User: My target is an SRPBCC family protein from Roseobacteraceae. The site combines an aspartate-rich stretch of helix and loop with strands bearing leucine and valine.

Target: MTIIAKVSATAISLLSATTAWAADYKVKRSLELQSSPTRAWHTIGDFCDIDDWHPKVSGCSLKVMDGSLVRVLTLEGGDEVTQKRIAQEAGLSYTYKTVRSSSPVENHTATLSVEPLGKPLIEWSANFSSDDPAMEQVIVDEIEAGLAAIDLLLAASGSR

Starting minibinder: SNFSGIQQQLIYDLFSKAFKKTKNKKEFMKKGKGTAKANGLNLTEKDLTDLYELHSREKAAAEQ

A model of the two together, with the target as the first chain:
Amino acid sequence: MTIIAKVSATAISLLSATTAWAADYKVKRSLELQSSPTRAWHTIGDFCDIDDWHPKVSGCSLKVMDGSLVRVLTLEGGDEVTQKRIAQEAGLSYTYKTVRSSSPVENHTATLSVEPLGKPLIEWSANFSSDDPAMEQVIVDEIEAGLAAIDLLLAASGSR
Amino acid sequence: SNFSGIQQQLIYDLFSKAFKKTKNKKEFMKKGKGTAKANGLNLTEKDLTDLYELHSREKAAAEQ
Repeated sequence: MTIIAKVSATAISLLSATTAWAADYKVKRSLELQSSPTRAWHTIGDFCDIDDWHPKVSGCSLKVMDGSLVRVLTLEGGDEVTQKRIAQEAGLSYTYKTVRSSSPVENHTATLSVEPLGKPLIEWSANFSSDDPAMEQVIVDEIEAGLAAIDLLLAASGSR
Repeated sequence: SNFSGIQQQLIYDLFSKAFKKTKNKKEFMKKGKGTAKANGLNLTEKDLTDLYELHSREKAAAEQ
């Protein structure tokens, strides 16, 4: 009496729970100043100045939320971004975080600064995470476009 | 009036857009009243005048 044991290979279905991994990015770009740091900051350093110098920002309004200064940007194309100023150094820098955006970007913080010592420059940096690998280049392109526009703006004003 | 130094800077900054986007004090007072109302701030006409004068001095100093 021979018992043929059917070995049922229980295929463990590996559920393909592909979680999209958010990657962390740090980007920084700088612009060498051809004008005084004080004049440069007067031109770009107010929290809503960005709609006067950034080619992709068509509007900016200010409000206060929970004791913090907040800007609401209107982008070229009509999308809105809300950003909270989280730190500043008078005449030198401000740091902000994005609190509302349609972009697939999380934990976005950024600093715009003037570095007055040595060879003066404007610096713009950001930290963020995204599960969209294109977002690093998108943020870099926005930073570079802004710095290029600042360069032209300061040259046109005849800055000294 | 009994604002901390941080609150005073915050109030100053809040009105920077209104100052830069208006041509004179009269226009600033009008837009500034709207800004104050939208933020729940109980600012007097003197408070708004003081804000205008502070922003004007900062602009003048930066243009030297």

Reply: All structures and binding changes here come from computation, and no measurement confirms them. Each mutant is compared with the baseline, the best design so far, and replacements always refer to the binder.

User: K20, in helix 1, forms salt bridges with target D46 and D49 and a hydrogen bond to the H42 backbone. What does K20Y do?

Reply: The mutant is predicted to bind much more weakly and has no reliable pose. Losing a positive charge beside the aspartates is the likely cause.

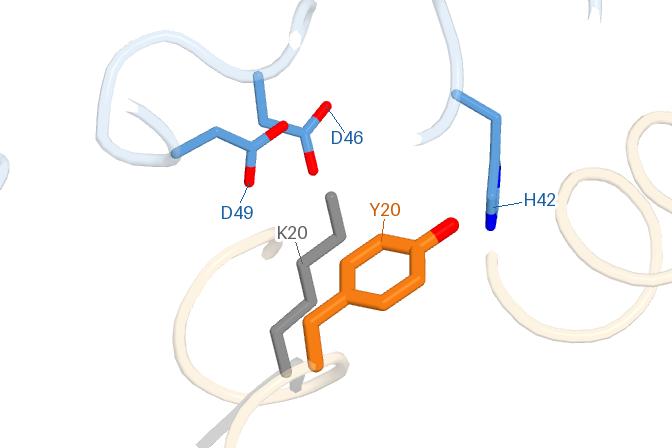
K20Y, with the old side chain gray, the new one orange, and target H42, D46 and D49 blue. The close-ups each come from a single predicted structure, whose polar contacts are dashed; the description keeps to bonds found in a majority of the models.

User: A62, in helix 3, rests against target H42. What about A62F?

Reply: It is predicted to bind more tightly and becomes the baseline. The ring reaches target T38 and R39 as well as H42, probably covering more of that helix.

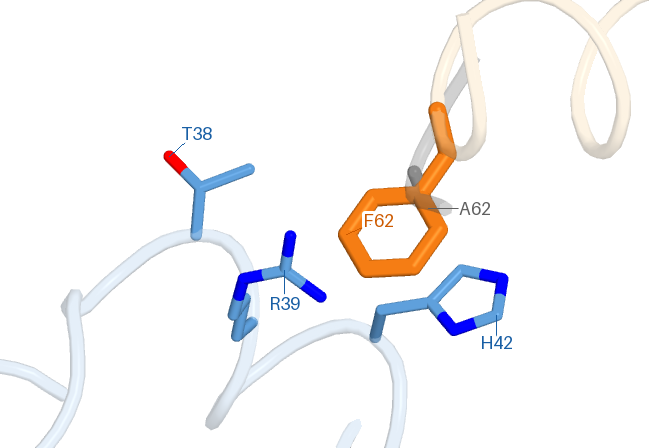
A62F beside target T38, R39 and H42.

User: K59, also in helix 3, has no lasting target contact. And K59R?

Reply: Predicted binding is about unchanged, so the baseline stays. Arginine finds no steady partner either.

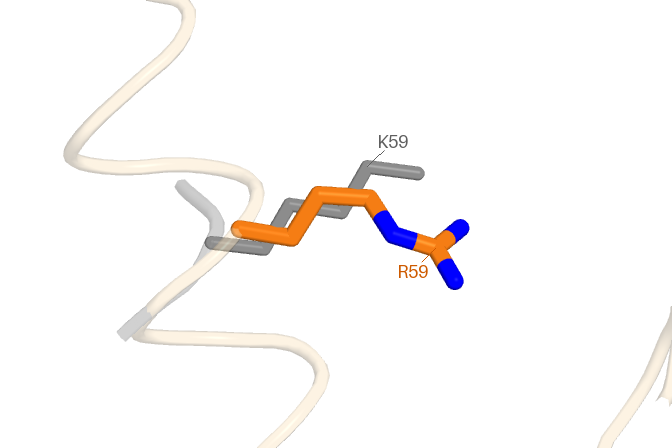
K59R, with no target residue near enough to draw.

User: How about Q9K+S16V+E45D+F62A? In helix 1, Q9 grazes target Q88, and S16 grazes target D46 and L62. In helix 3, E45 has no partner, while F62 covers target T38, R39 and H42.

Reply: This mutant is predicted to bind much more weakly. V16 meets target D46, D13 gains target L69, and K9 still grazes target Q88, but A62 only brushes target H42. Losing the ring may contribute, though no replacement is isolated.

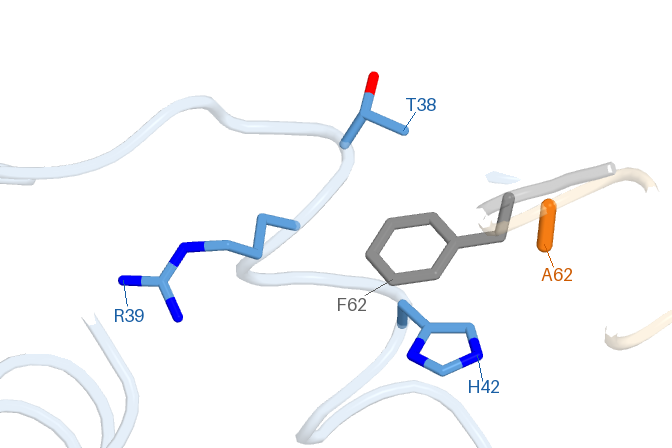
F62A beside target T38, R39 and H42.

User: K17, in helix 1, lies against target C48 and C60, bonds to the C60 backbone and pairs with D51. What happens with K17D?

Reply: It is predicted to bind about as tightly, and is not kept. D17 touches target C48 and L62, while binder K21 leaves target D52 for D51 and the C60 backbone. That neighbouring lysine seems to cushion the charge reversal.

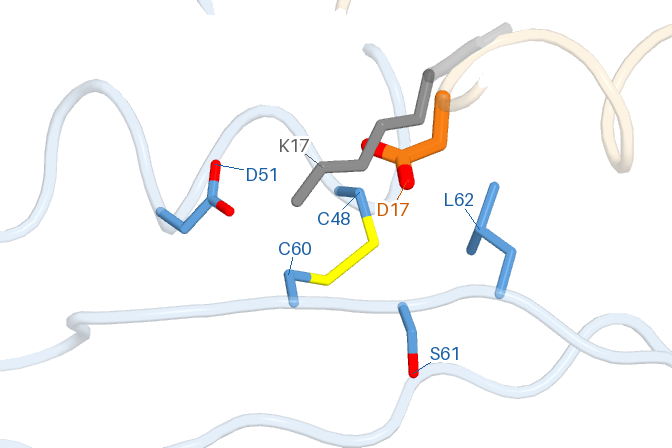
K17D with target C48, D51, C60 and L62.

User: What about K20Q, at the lysine paired with target D46 and D49?

Reply: The prediction is that it binds much more weakly. Glutamine hydrogen-bonds to both aspartates, but the salt bridges go, and binder L10 and L14 lose some strand contact. Together with K20Y, this suggests that the charge itself matters.

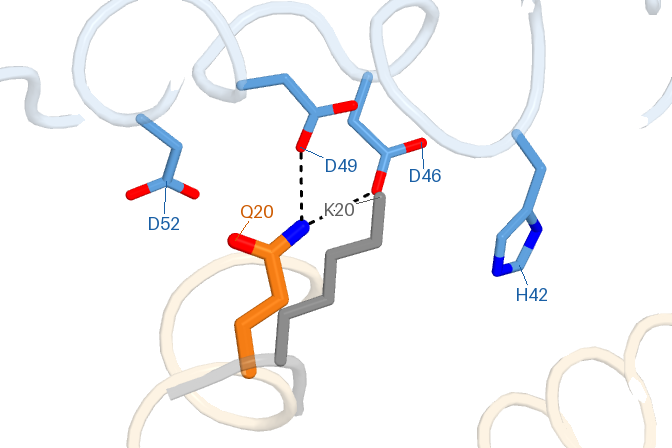
K20Q with target H42, D46, D49 and D52.

User: And S16R, where serine only skims target D46 and L62?

Reply: Predicted binding hardly moves, and serine stays. R16 makes a salt bridge with target D46, and binder E58 gains a hydrogen bond to target H42. The contacts do not explain the lack of benefit.

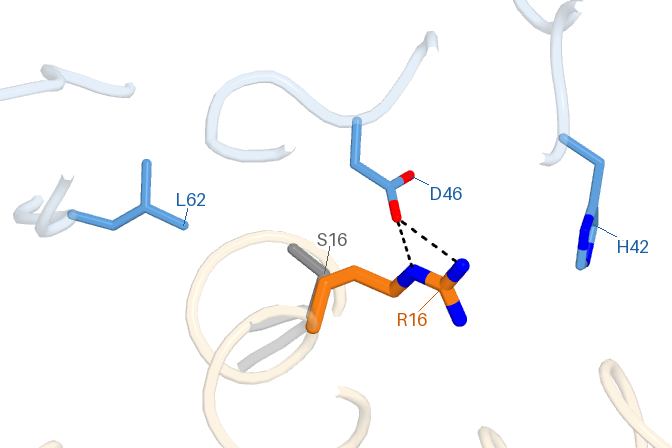
S16R near target H42, D46 and L62.

User: What does K17T do to the lysine touching target C48, D51 and C60?

Reply: This mutant is predicted to bind more weakly. T17 touches only target L62. Binder K21 again picks up target D51, but L14 loses target K63, V64 and L69. That lost packing may be why threonine fares worse than aspartate.

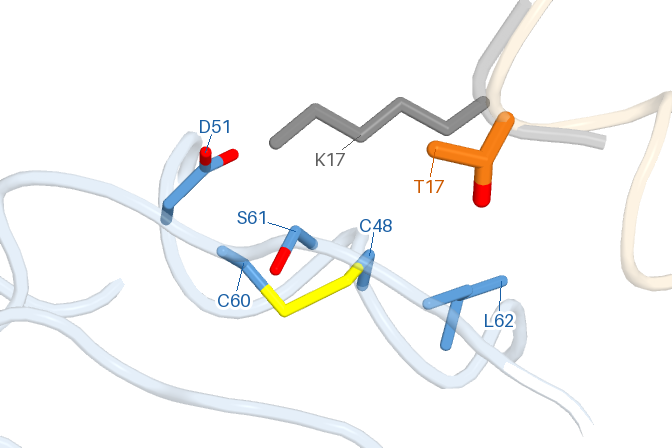
K17T with target C48, D51, C60 and L62.

User: Consider D13E+N42D+T49S+F62A. D13, in helix 1, pairs with target R85, and F62 covers target T38, R39 and H42. The binder's loop residue N42 and helix 3 residue T49 have no steady partners.

Reply: It is predicted to bind more weakly. E13 keeps the salt bridge and adds target L69, but A62 retains only target H42, and binder L10 and L14 shed some strand contact. The blame cannot be pinned on one replacement.

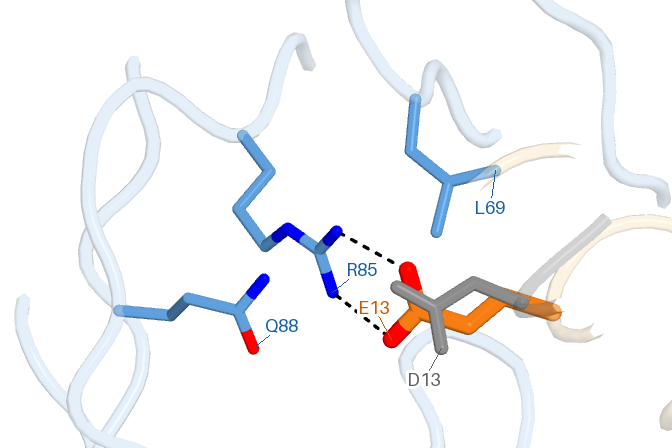
D13E beside target L69, R85 and Q88.

User: What of L10M+K17N+N39L+F62N? L10, in helix 1, sits against target V64, G67, S68 and L69. N39, in helix 2, touches target K63 and bonds to the V64 backbone. K17 and F62 have the partners already described.

Reply: The mutant is predicted to bind much more weakly, with no dependable pose. Disturbing several contact regions together may be too much.

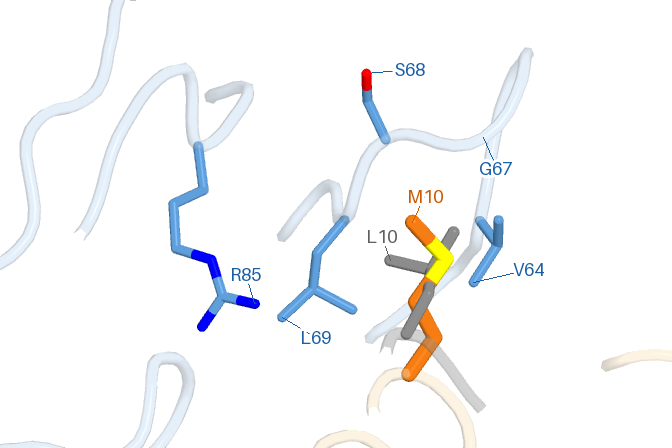
L10M with target V64, G67, S68 and L69.

User: And D13E+F15M+K37I+K59R? D13 pairs with target R85, while F15, K37 and K59, in binder helices 1, 2 and 3, make no lasting contact.

Reply: This one is predicted to bind more tightly and becomes the baseline. E13 keeps target R85, lies against D46 and L69, and bonds to the F47 backbone, despite the like charge on D46. The pose shifts, bringing binder I6 onto target V64, G67 and S68 as L10 leaves the latter two. Glutamate's longer reach may help, but its share is not isolated.

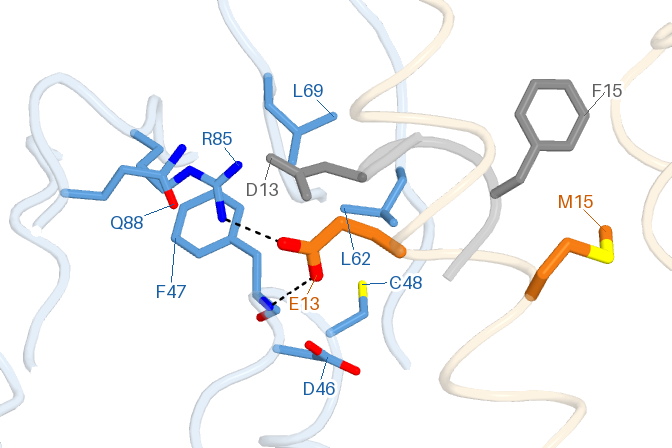
D13E and F15M with target D46, F47, L69 and R85.

User: L10 now nestles against target L62, V64 and L69. What does L10V do?

Reply: With valine, the design is predicted to bind much more weakly. V10 reaches only target L69, so it is probably too short to span this hydrophobic patch.

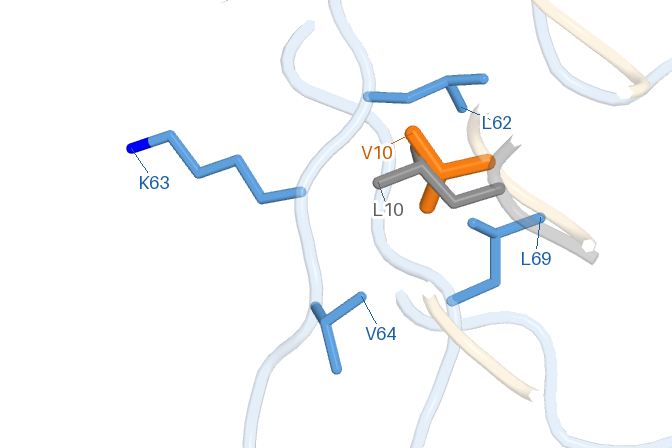
L10V beside target L62, K63, V64 and L69.

User: F62 now touches target T38 and H42. What about F62A alone?

Reply: It is predicted to bind more tightly and is carried forward as the baseline. A62 keeps both partners, and binder R59 settles against target H42. In the shifted pose, the ring apparently adds no reach, and removing it may make room for arginine.

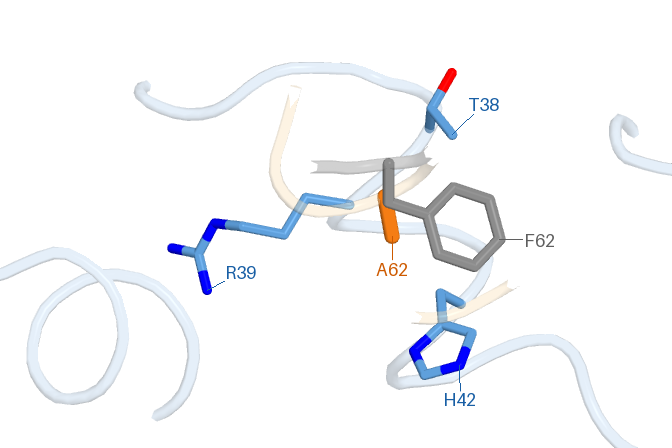
F62A near target T38, R39 and H42.

User: How does Y12L+E13W+K17A+R59K fare? Y12, in helix 1, brushes target D46, and E13 contacts target D46, F47, L69 and R85. K17 now pairs with target D51 and D52 and bonds to the C48 backbone, while R59 touches target H42.

Reply: It is predicted to bind much more weakly, and no trustworthy pose emerges. Removing the salt bridges of E13 and K17 together is a plausible cause, though the other replacements may contribute.

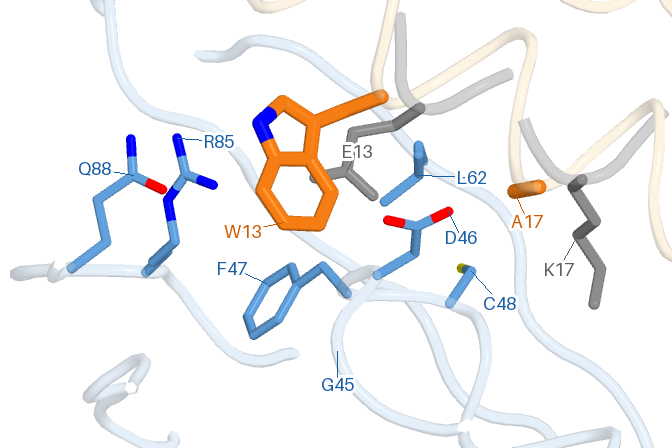
E13W and K17A with target D46, F47, C48, L62 and R85.

User: K21, in helix 1, pairs with target D52. What happens with K21D?

Reply: The mutant is predicted to bind much more weakly. D21 has no steady partner, and the pose shifts, pulling binder I6 off target V64, G67 and S68, although L10 and L14 gain some contact. Repulsion from the acidic patch probably drives this.

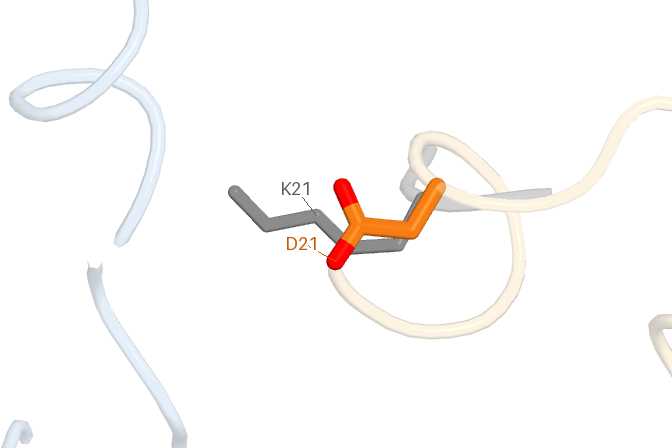
K21D, with the old binder laid onto the new pose and no target residue near enough to draw.

User: What about I6E+E13A+K20E+D50E? I6, in helix 1, covers target V64, G67, S68 and L69. E13 pairs with target R85, and K20 with target D46 and D49. Binder D50, in helix 3, has no partner.

Reply: It is predicted to bind much more weakly and cannot be placed reliably. Glutamates facing a hydrophobic patch and an acidic one are likely unfavourable, as is losing the E13 salt bridge, but their effects cannot be separated.

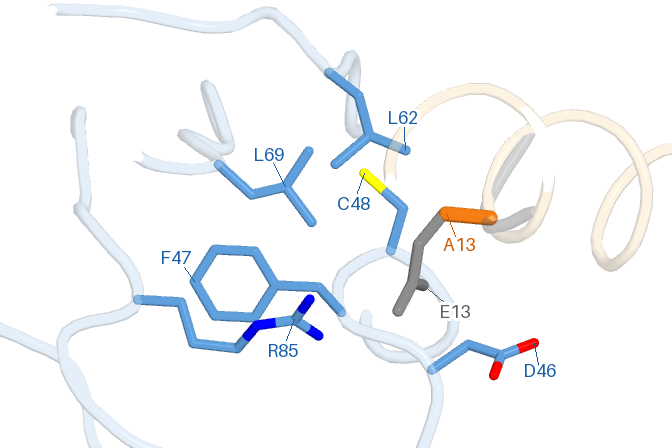
E13A, with the mutant laid onto the earlier pose, beside target D46, F47, L69 and R85.

User: Which design is best overall?

Reply: The baseline carrying D13E+F15M+K37I+K59R, with position 62 back to alanine. It is predicted to bind much more tightly than the start, and its modelled interface is confident.

Sequence: SNFSGIQQQLIYELMSKAFKKTKNKKEFMKKGKGTAIANGLNLTEKDLTDLYELHSRERAAAEQ

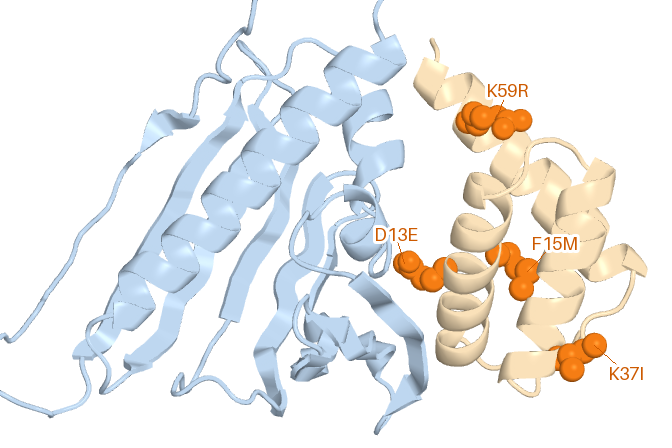
The final complex, with the target pale blue, the binder pale orange and side chains that differ from the start as orange spheres.

User: What does this target want from a binder?

Reply: The predictions favor an interface carried by helix 1. Large hydrophobic side chains at binder positions 6, 10 and 14 cover target L62, V64 and L69. Lysines at 20 and 21 meet target D46, D49 and D52, while the charge at 17 appears more dispensable when K21 can stand in. An acidic residue at 13, glutamate in the best design, pairs with target R85.

Helix 3 meets target T38 and H42, where the preferred size at binder position 62 seems to depend on the pose; the best design uses alanine alongside R59. The predictions argue against shortening L10, neutralizing K20 or making position 21 acidic.